Researcher: A phenylalanine sits on a loop at this site. The target is a bacterial Type I restriction modification DNA specificity domain-containing protein, and the binder is a two-helix minibinder.

Target: MGKWKECIIGDIGTVVGGATPSTKKIDNYENGTIAWITPKDLSNFSGRYISRGERNITETGLKSCSAQLMPKNSVLFTSRAPIGYVAIAENEVCTNQGFKSVVPNENTDFLFLYYLLKYNKENIENMGSGTTFKEVSGKTMREIVVKVPETIEEQHKIAEILGTIDDKIEENVKINKNLAA

Starting binder: MKSIKEIFLEVAQLFVFEIEELQEEGKASDEETEALNKVFTLLDDDYTEEDAKKLLNEILEIIKNR

Predicted complex (target, then binder):
Amino acid sequence: MGKWKECIIGDIGTVVGGATPSTKKIDNYENGTIAWITPKDLSNFSGRYISRGERNITETGLKSCSAQLMPKNSVLFTSRAPIGYVAIAENEVCTNQGFKSVVPNENTDFLFLYYLLKYNKENIENMGSGTTFKEVSGKTMREIVVKVPETIEEQHKIAEILGTIDDKIEENVKINKNLAA
Amino acid sequence: MKSIKEIFLEVAQLFVFEIEELQEEGKASDEETEALNKVFTLLDDDYTEEDAKKLLNEILEIIKNR
Repeated sequence: MGKWKECIIGDIGTVVGGATPSTKKIDNYENGTIAWITPKDLSNFSGRYISRGERNITETGLKSCSAQLMPKNSVLFTSRAPIGYVAIAENEVCTNQGFKSVVPNENTDFLFLYYLLKYNKENIENMGSGTTFKEVSGKTMREIVVKVPETIEEQHKIAEILGTIDDKIEENVKINKNLAA
Repeated sequence: MKSIKEIFLEVAQLFVFEIEELQEEGKASDEETEALNKVFTLLDDDYTEEDAKKLLNEILEIIKNR
């Protein structure tokens, strides 16, 4: 096991929020091909990778608001209602305003980042503001202290181990459903 | 005694909750949507008490004019 360092999320990636194009304008949504993810899309989501929302947006919709496209392998993280749904972008996506997602920098393995956020979700939630509707601002998200391996090679090794465990869990769930049937 | 920033955060959270419900129903006005976006932009970085007061007044004016 290699050495670990403390840093902030802002040191390992770029925090990106989202927005909602006007819902009164059908041209923002109808026949939309740009993936636009909301927390609702993740509420019954059981995988690690997401490629589109239930409702997506058009180029007109994207240009009408402050939503930003994030590249494949960005890690989506819900910042309220609830805090802590995590998924990996399977393709270029944007989100509504309920996210503070992280685009990994060149020294950060995206799958490691996914597990880092997943395992830190309670810590992140505790740093949220408010009483009834806790939320995590972009500033708060960037400033969250995390521990990461000093080398990307060690990040790859950790991500591979955790991914293999999740692969096996997903396989066992499928087998158990077939046996129960 | 609550500070202006504390009052702003409480009002903004209620506003966001309400406007997000309106967005799901397709009923949020462009003015409400713009103010919602300003809330998230403001909260995503350092902001002054004057910034908070200005946006708080904008939110309250939207509510008064419904």

Modeller: That is the target's Phe133. Every structure and binding effect here is computed, not measured. Swapped residues are always the binder's, and the partners they touch are the target's.

Researcher: What about lysine in place of Gln13, aspartate in place of Thr33 and leucine in place of Phe40? Gln13 hydrogen-bonds to the Ser129 and Phe133 backbone, Thr33 grazes Thr20, and Phe40 rests against Arg80, Gln97 and Glu135.

Modeller: This step comes out behind in the prediction. No reliable pose emerges, and the three swaps cannot be judged separately.

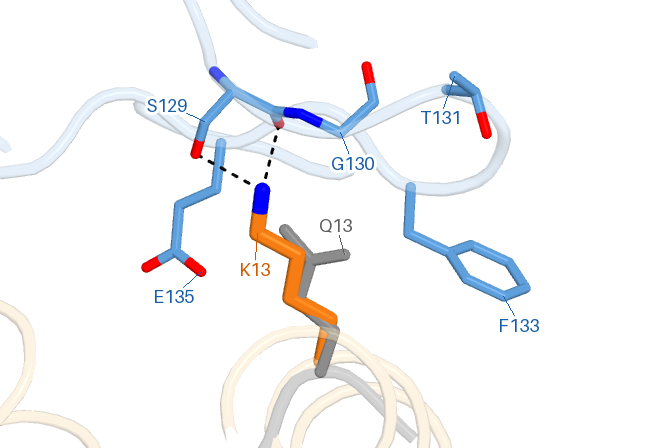
Lysine in place of Gln13 near Ser129 and Phe133, with the old side chain gray, the new one orange and target residues blue. Only one of the repeated predictions is pictured each time, with dashes for its possible hydrogen bonds; the description keeps to bonds found in a majority of the models.

Researcher: And isoleucine in place of Gly26, arginine in place of Ser29 and glutamate in place of Asp30? The loop residues Gly26 and Ser29 brush Lys24, while Asp30 bonds to Ser22 and Lys25.

Modeller: Binding is far less likely, by the model, and the pose is uncertain. Larger side chains may crowd this corner. The starting sequence remains the working design.

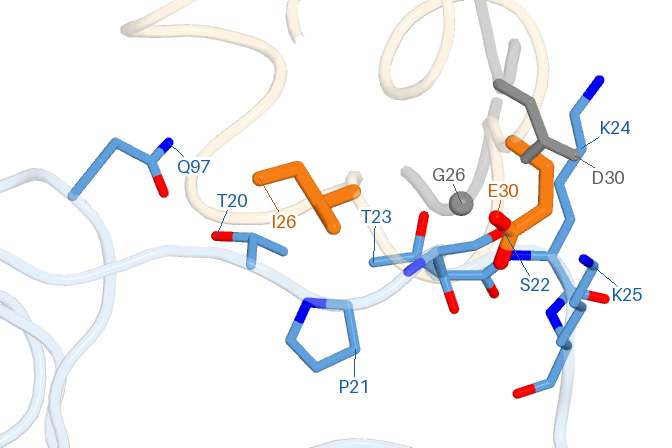
Glutamate in place of Asp30 and isoleucine in place of Gly26, laid onto the earlier pose near Ser22, Lys24 and Lys25.

Researcher: Take aspartate in place of both Gln13, with its backbone partners, and Glu24, which has no steady partner.

Modeller: Predicted affinity increases, and both enter the working design. Asp13 forms a salt bridge with Arg80, while Asp24 only skims the target. The binder's Leu9, Ala12, Asp13 and Val16 now meet Phe133, replacing Phe17. That rearrangement may explain the pair's gain.

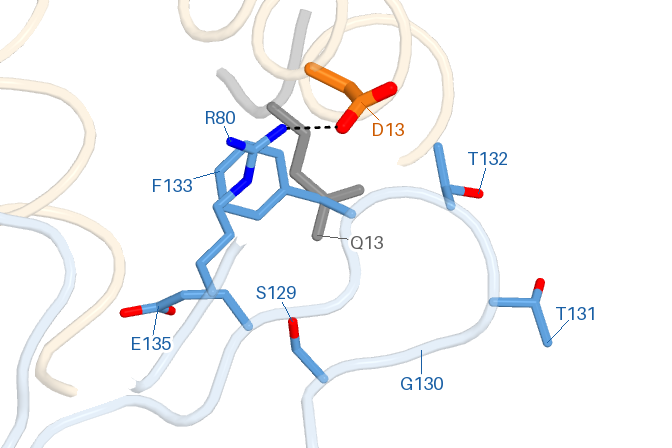
Aspartate in place of Gln13, with Arg80 and Phe133.

Researcher: What about phenylalanine in place of Glu20, which pairs with Arg80 and hydrogen-bonds to Gln97?

Modeller: It is predicted to be very damaging, with no dependable pose. A ring can replace neither polar bond, and this design probably relies on them.

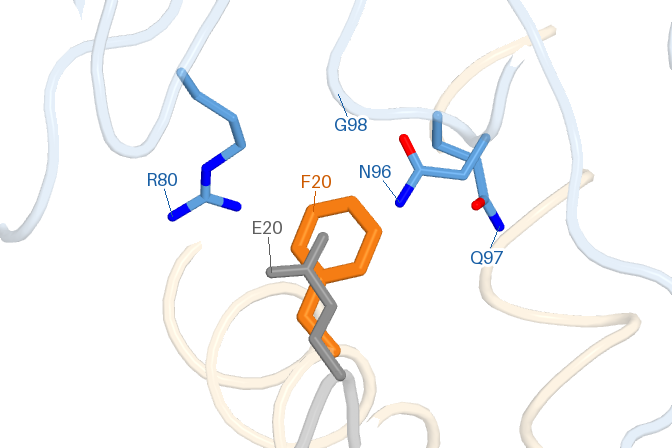
Phenylalanine in place of Glu20, with Arg80 and Gln97.

Researcher: Suppose we put tyrosine in place of Asp13, which touches Arg80 and Phe133.

Modeller: That is expected to be a weaker binder. Tyrosine reaches Ser129, Gly130 and Glu135, but the salt bridge goes, and the binder's Leu9, Ala12 and Val16 lose Phe133. Its bulk probably disrupts that cradle.

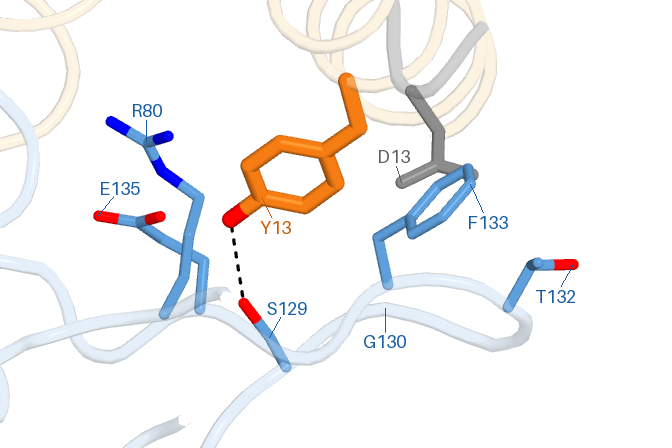
Tyrosine in place of Asp13, with Arg80, Ser129, Phe133 and Glu135.

Researcher: And aspartate in place of Phe17, which now just brushes Arg80?

Modeller: This comes out ahead in the prediction and is kept. Asp17 forms a salt bridge with Arg80, and Asp13 adds hydrogen bonds to Arg80 and the Lys134 backbone. An acid seems to suit the neighbouring positive charge better than an idle ring.

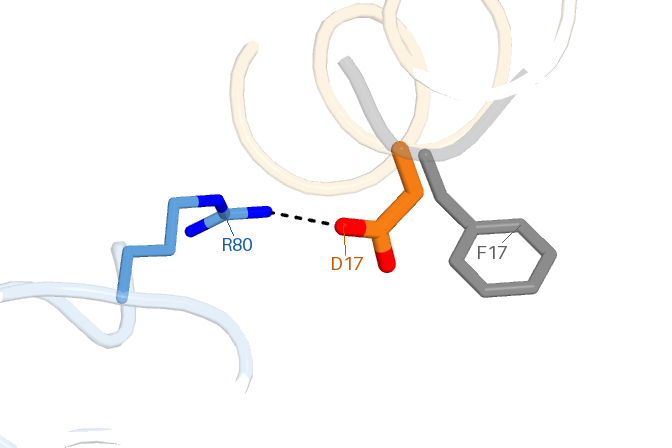
Aspartate in place of Phe17, with Arg80.

Researcher: How about phenylalanine in place of Leu9, which lies against Thr132 and Phe133?

Modeller: Predicted affinity decreases sharply. The ring merely grazes Ser129 and Gly130, and the binder's Glu10, Ala12 and Asp13 lose contacts too. It is probably too bulky for leucine's niche.

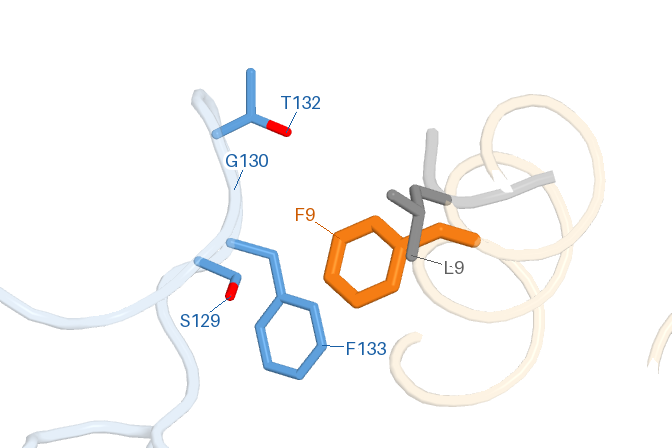
Phenylalanine in place of Leu9, with Ser129, Gly130, Thr132 and Phe133.

Researcher: Consider methionine in place of Asp13, now bonded to Arg80 and Lys134, plus arginine in place of Asp24, which has no lasting contact.

Modeller: The pair is expected to make a much weaker binder. Met13 touches Phe133 and Glu135 without any polar bonds, and Arg24 finds no partner. Those missing bonds are a plausible cause, though arginine may contribute.

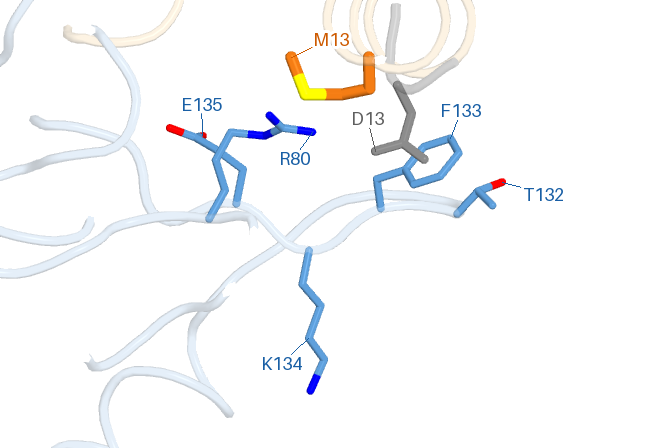
Methionine in place of Asp13, with Arg80, Phe133, Lys134 and Glu135.

Researcher: What of threonine in place of Phe40, which spans Arg80, Gln97, Phe133 and Glu135?

Modeller: The model makes that less likely to bind. Threonine reaches only Gln97, so it appears too small to fill the space.

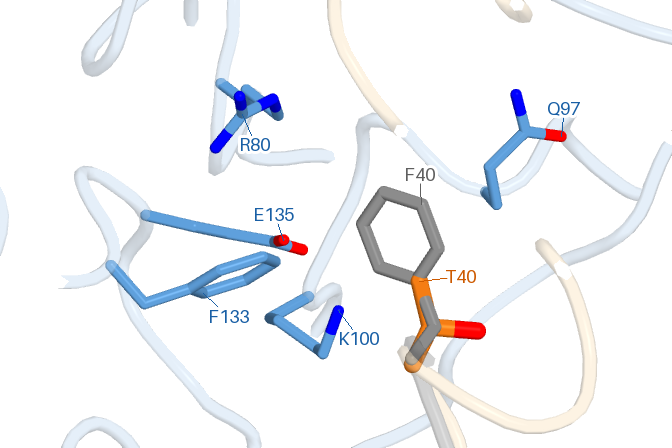
Threonine in place of Phe40, with Arg80, Gln97, Phe133 and Glu135.

Researcher: And lysine in place of Leu36, which leans on Gln97?

Modeller: It falls behind in the prediction. Lysine still touches Gln97, and the binder's Asn37 gains a hydrogen bond there, but Glu20 and Gln23 lose theirs. The long side chain may disturb that network.

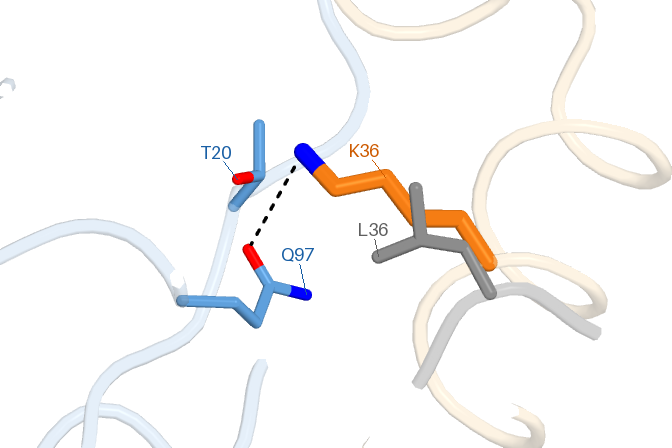
Lysine in place of Leu36, with Thr20 and Gln97.

Researcher: Take isoleucine in place of Leu9, glutamine in place of Gly26 and phenylalanine in place of Leu43. Both leucines touch Phe133, and Gly26 skims Thr23 and Lys24.

Modeller: Together they are predicted to be damaging. Ile9 and Phe43 retain Phe133, and Gln26 meets Thr23 and Arg55. However, the binder's Ala12 and Val39 lose Phe133, and Asp13 loses Lys134, suggesting a poorer fit around the ring.

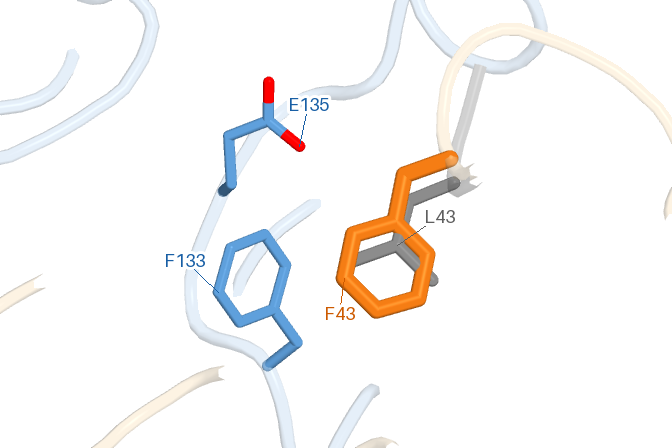
Phenylalanine in place of Leu43, with Phe133 and Glu135.

Researcher: What about asparagine in place of Asp13, the partner of Arg80, Phe133 and Lys134?

Modeller: Predicted affinity is essentially unchanged, and aspartate stays. Asparagine keeps every partner, trading the salt bridge for a hydrogen bond. With Asp17 present, compact shape and hydrogen bonding seem to matter more here than charge.

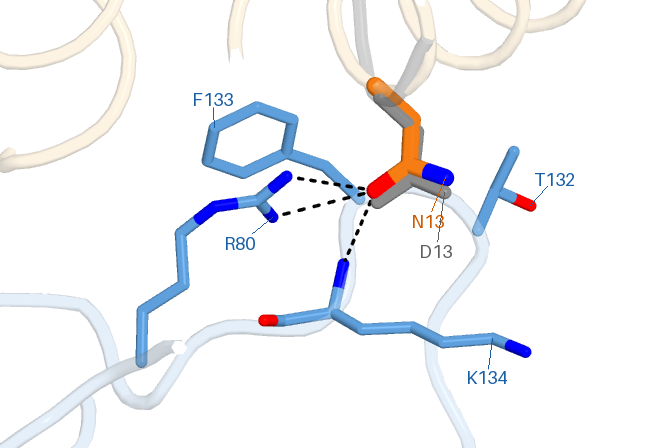
Asparagine in place of Asp13, with Arg80, Phe133 and Lys134.

Researcher: Consider alanine in place of Val16, lysine in place of Glu21 and glutamate in place of Gln23. Val16 touches Arg80 and Phe133, Glu21 has no steady partner, and Gln23 meets Thr20, Arg55 and Gln97.

Modeller: This is expected to be a stronger binder, so all three are carried forward. Ala16 keeps Phe133, Lys21 stays free, and Glu23 adds a hydrogen bond to Thr20. The binder's Ala28, Thr33 and Asn37 gain contacts along that same target loop, though Glu20 loses Gln97. Closer seating there may help, but no single swap can be credited.

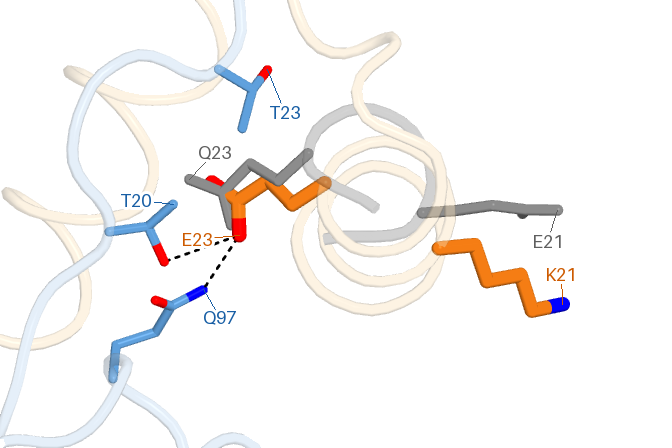
Glutamate in place of Gln23 and lysine in place of Glu21, with Thr20, Thr23 and Gln97.

Researcher: And tryptophan in place of Lys27, tyrosine in place of Asp30 and serine in place of Thr41? Lys27 grazes Thr23 and Lys24, Asp30 holds Ser22 and Lys25, and Thr41 makes no regular contact.

Modeller: That lands far behind in the prediction, without a trustworthy pose. Losing Asp30's bonds could matter, as could the added bulk.

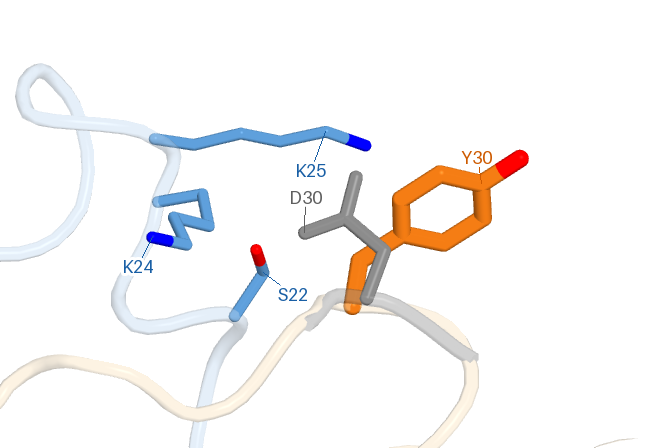
Tyrosine in place of Asp30, laid onto the earlier pose near Ser22, Lys24 and Lys25.

Researcher: How about asparagine in place of Leu36, still against Gln97?

Modeller: It is predicted to be advantageous and joins the working design. Asn36 hardly reaches Gln97, the binder's Glu23 gains Thr23, and Glu20 loses its salt bridge to Arg80. These contacts don't readily explain the gain.

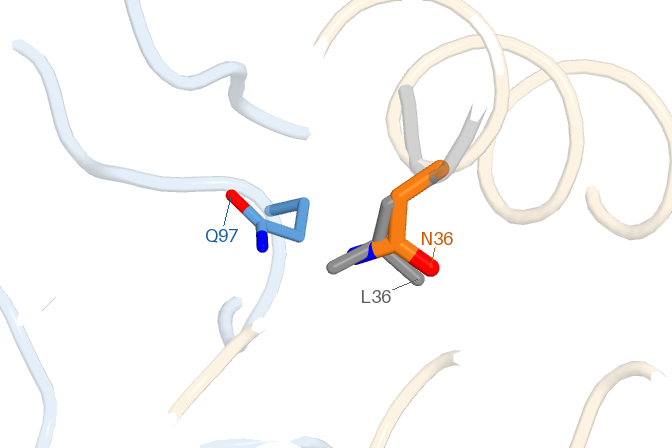
Asparagine in place of Leu36, with Gln97.

Researcher: And phenylalanine in place of Glu20, which now only brushes Ala81?

Modeller: This time it is predicted to be tolerated, with no real gain, so glutamate stays. The ring rests on Gln97, and the binder's Asn37 bonds there too, while Glu23 loses Thr23. Glu20 has already given up its polar bonds, which probably explains why the same swap now costs so little.

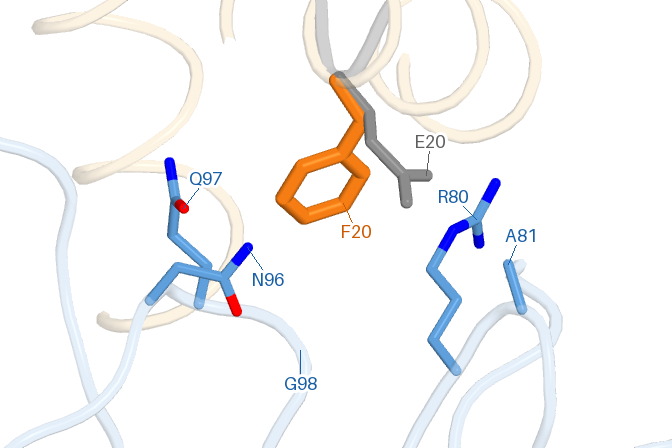
Phenylalanine in place of Glu20, with Arg80, Ala81 and Gln97.

Researcher: Which design is best overall?

Modeller: The working design, carrying Asp13, Ala16, Asp17, Lys21, Glu23, Asp24 and Asn36. It is far more likely to bind than the start, by the model, and its predicted interface is confident.

Final binder: MKSIKEIFLEVADLFADEIEKLEDEGKASDEETEANNKVFTLLDDDYTEEDAKKLLNEILEIIKNR

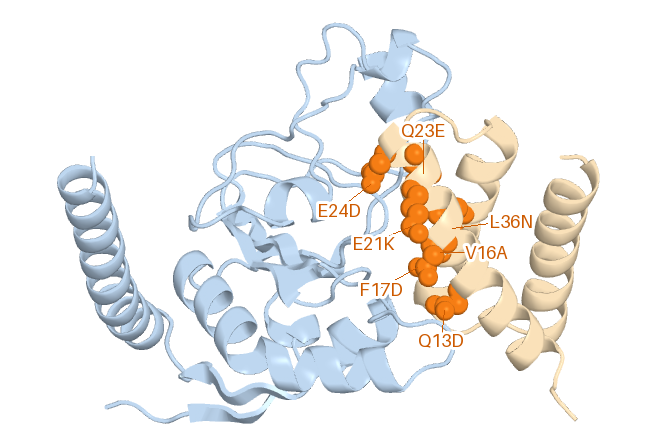
The final complex, with the target pale blue, the binder pale orange and side chains that differ from the start as orange spheres.

Researcher: What does this target want from a binder?

Modeller: The predictions favor cradling the target's Phe133 with the binder's Leu9, Ala12, Ala16, Val39 and Leu43, plus a large ring at position 40. Beside the target's Arg80, they favor aspartate at 17 and aspartate or asparagine at 13. At 36, short, polar asparagine does better than leucine or lysine.

Toward the edges, the binder's Glu23 bonds to the target's Thr20 and Gln97, and its Asp30 to Ser22 and Lys25. Its Asp44 and Asp45 pair with the target's Lys100 and Arg142, although no step tests them.

The predictions argue against rings at binder positions 9 and 13, shrinking Phe40 to threonine, and removing Glu20 while it still holds polar partners. Added bulk at positions 26 to 30 also looks unfavorable, though that evidence comes only from combined swaps.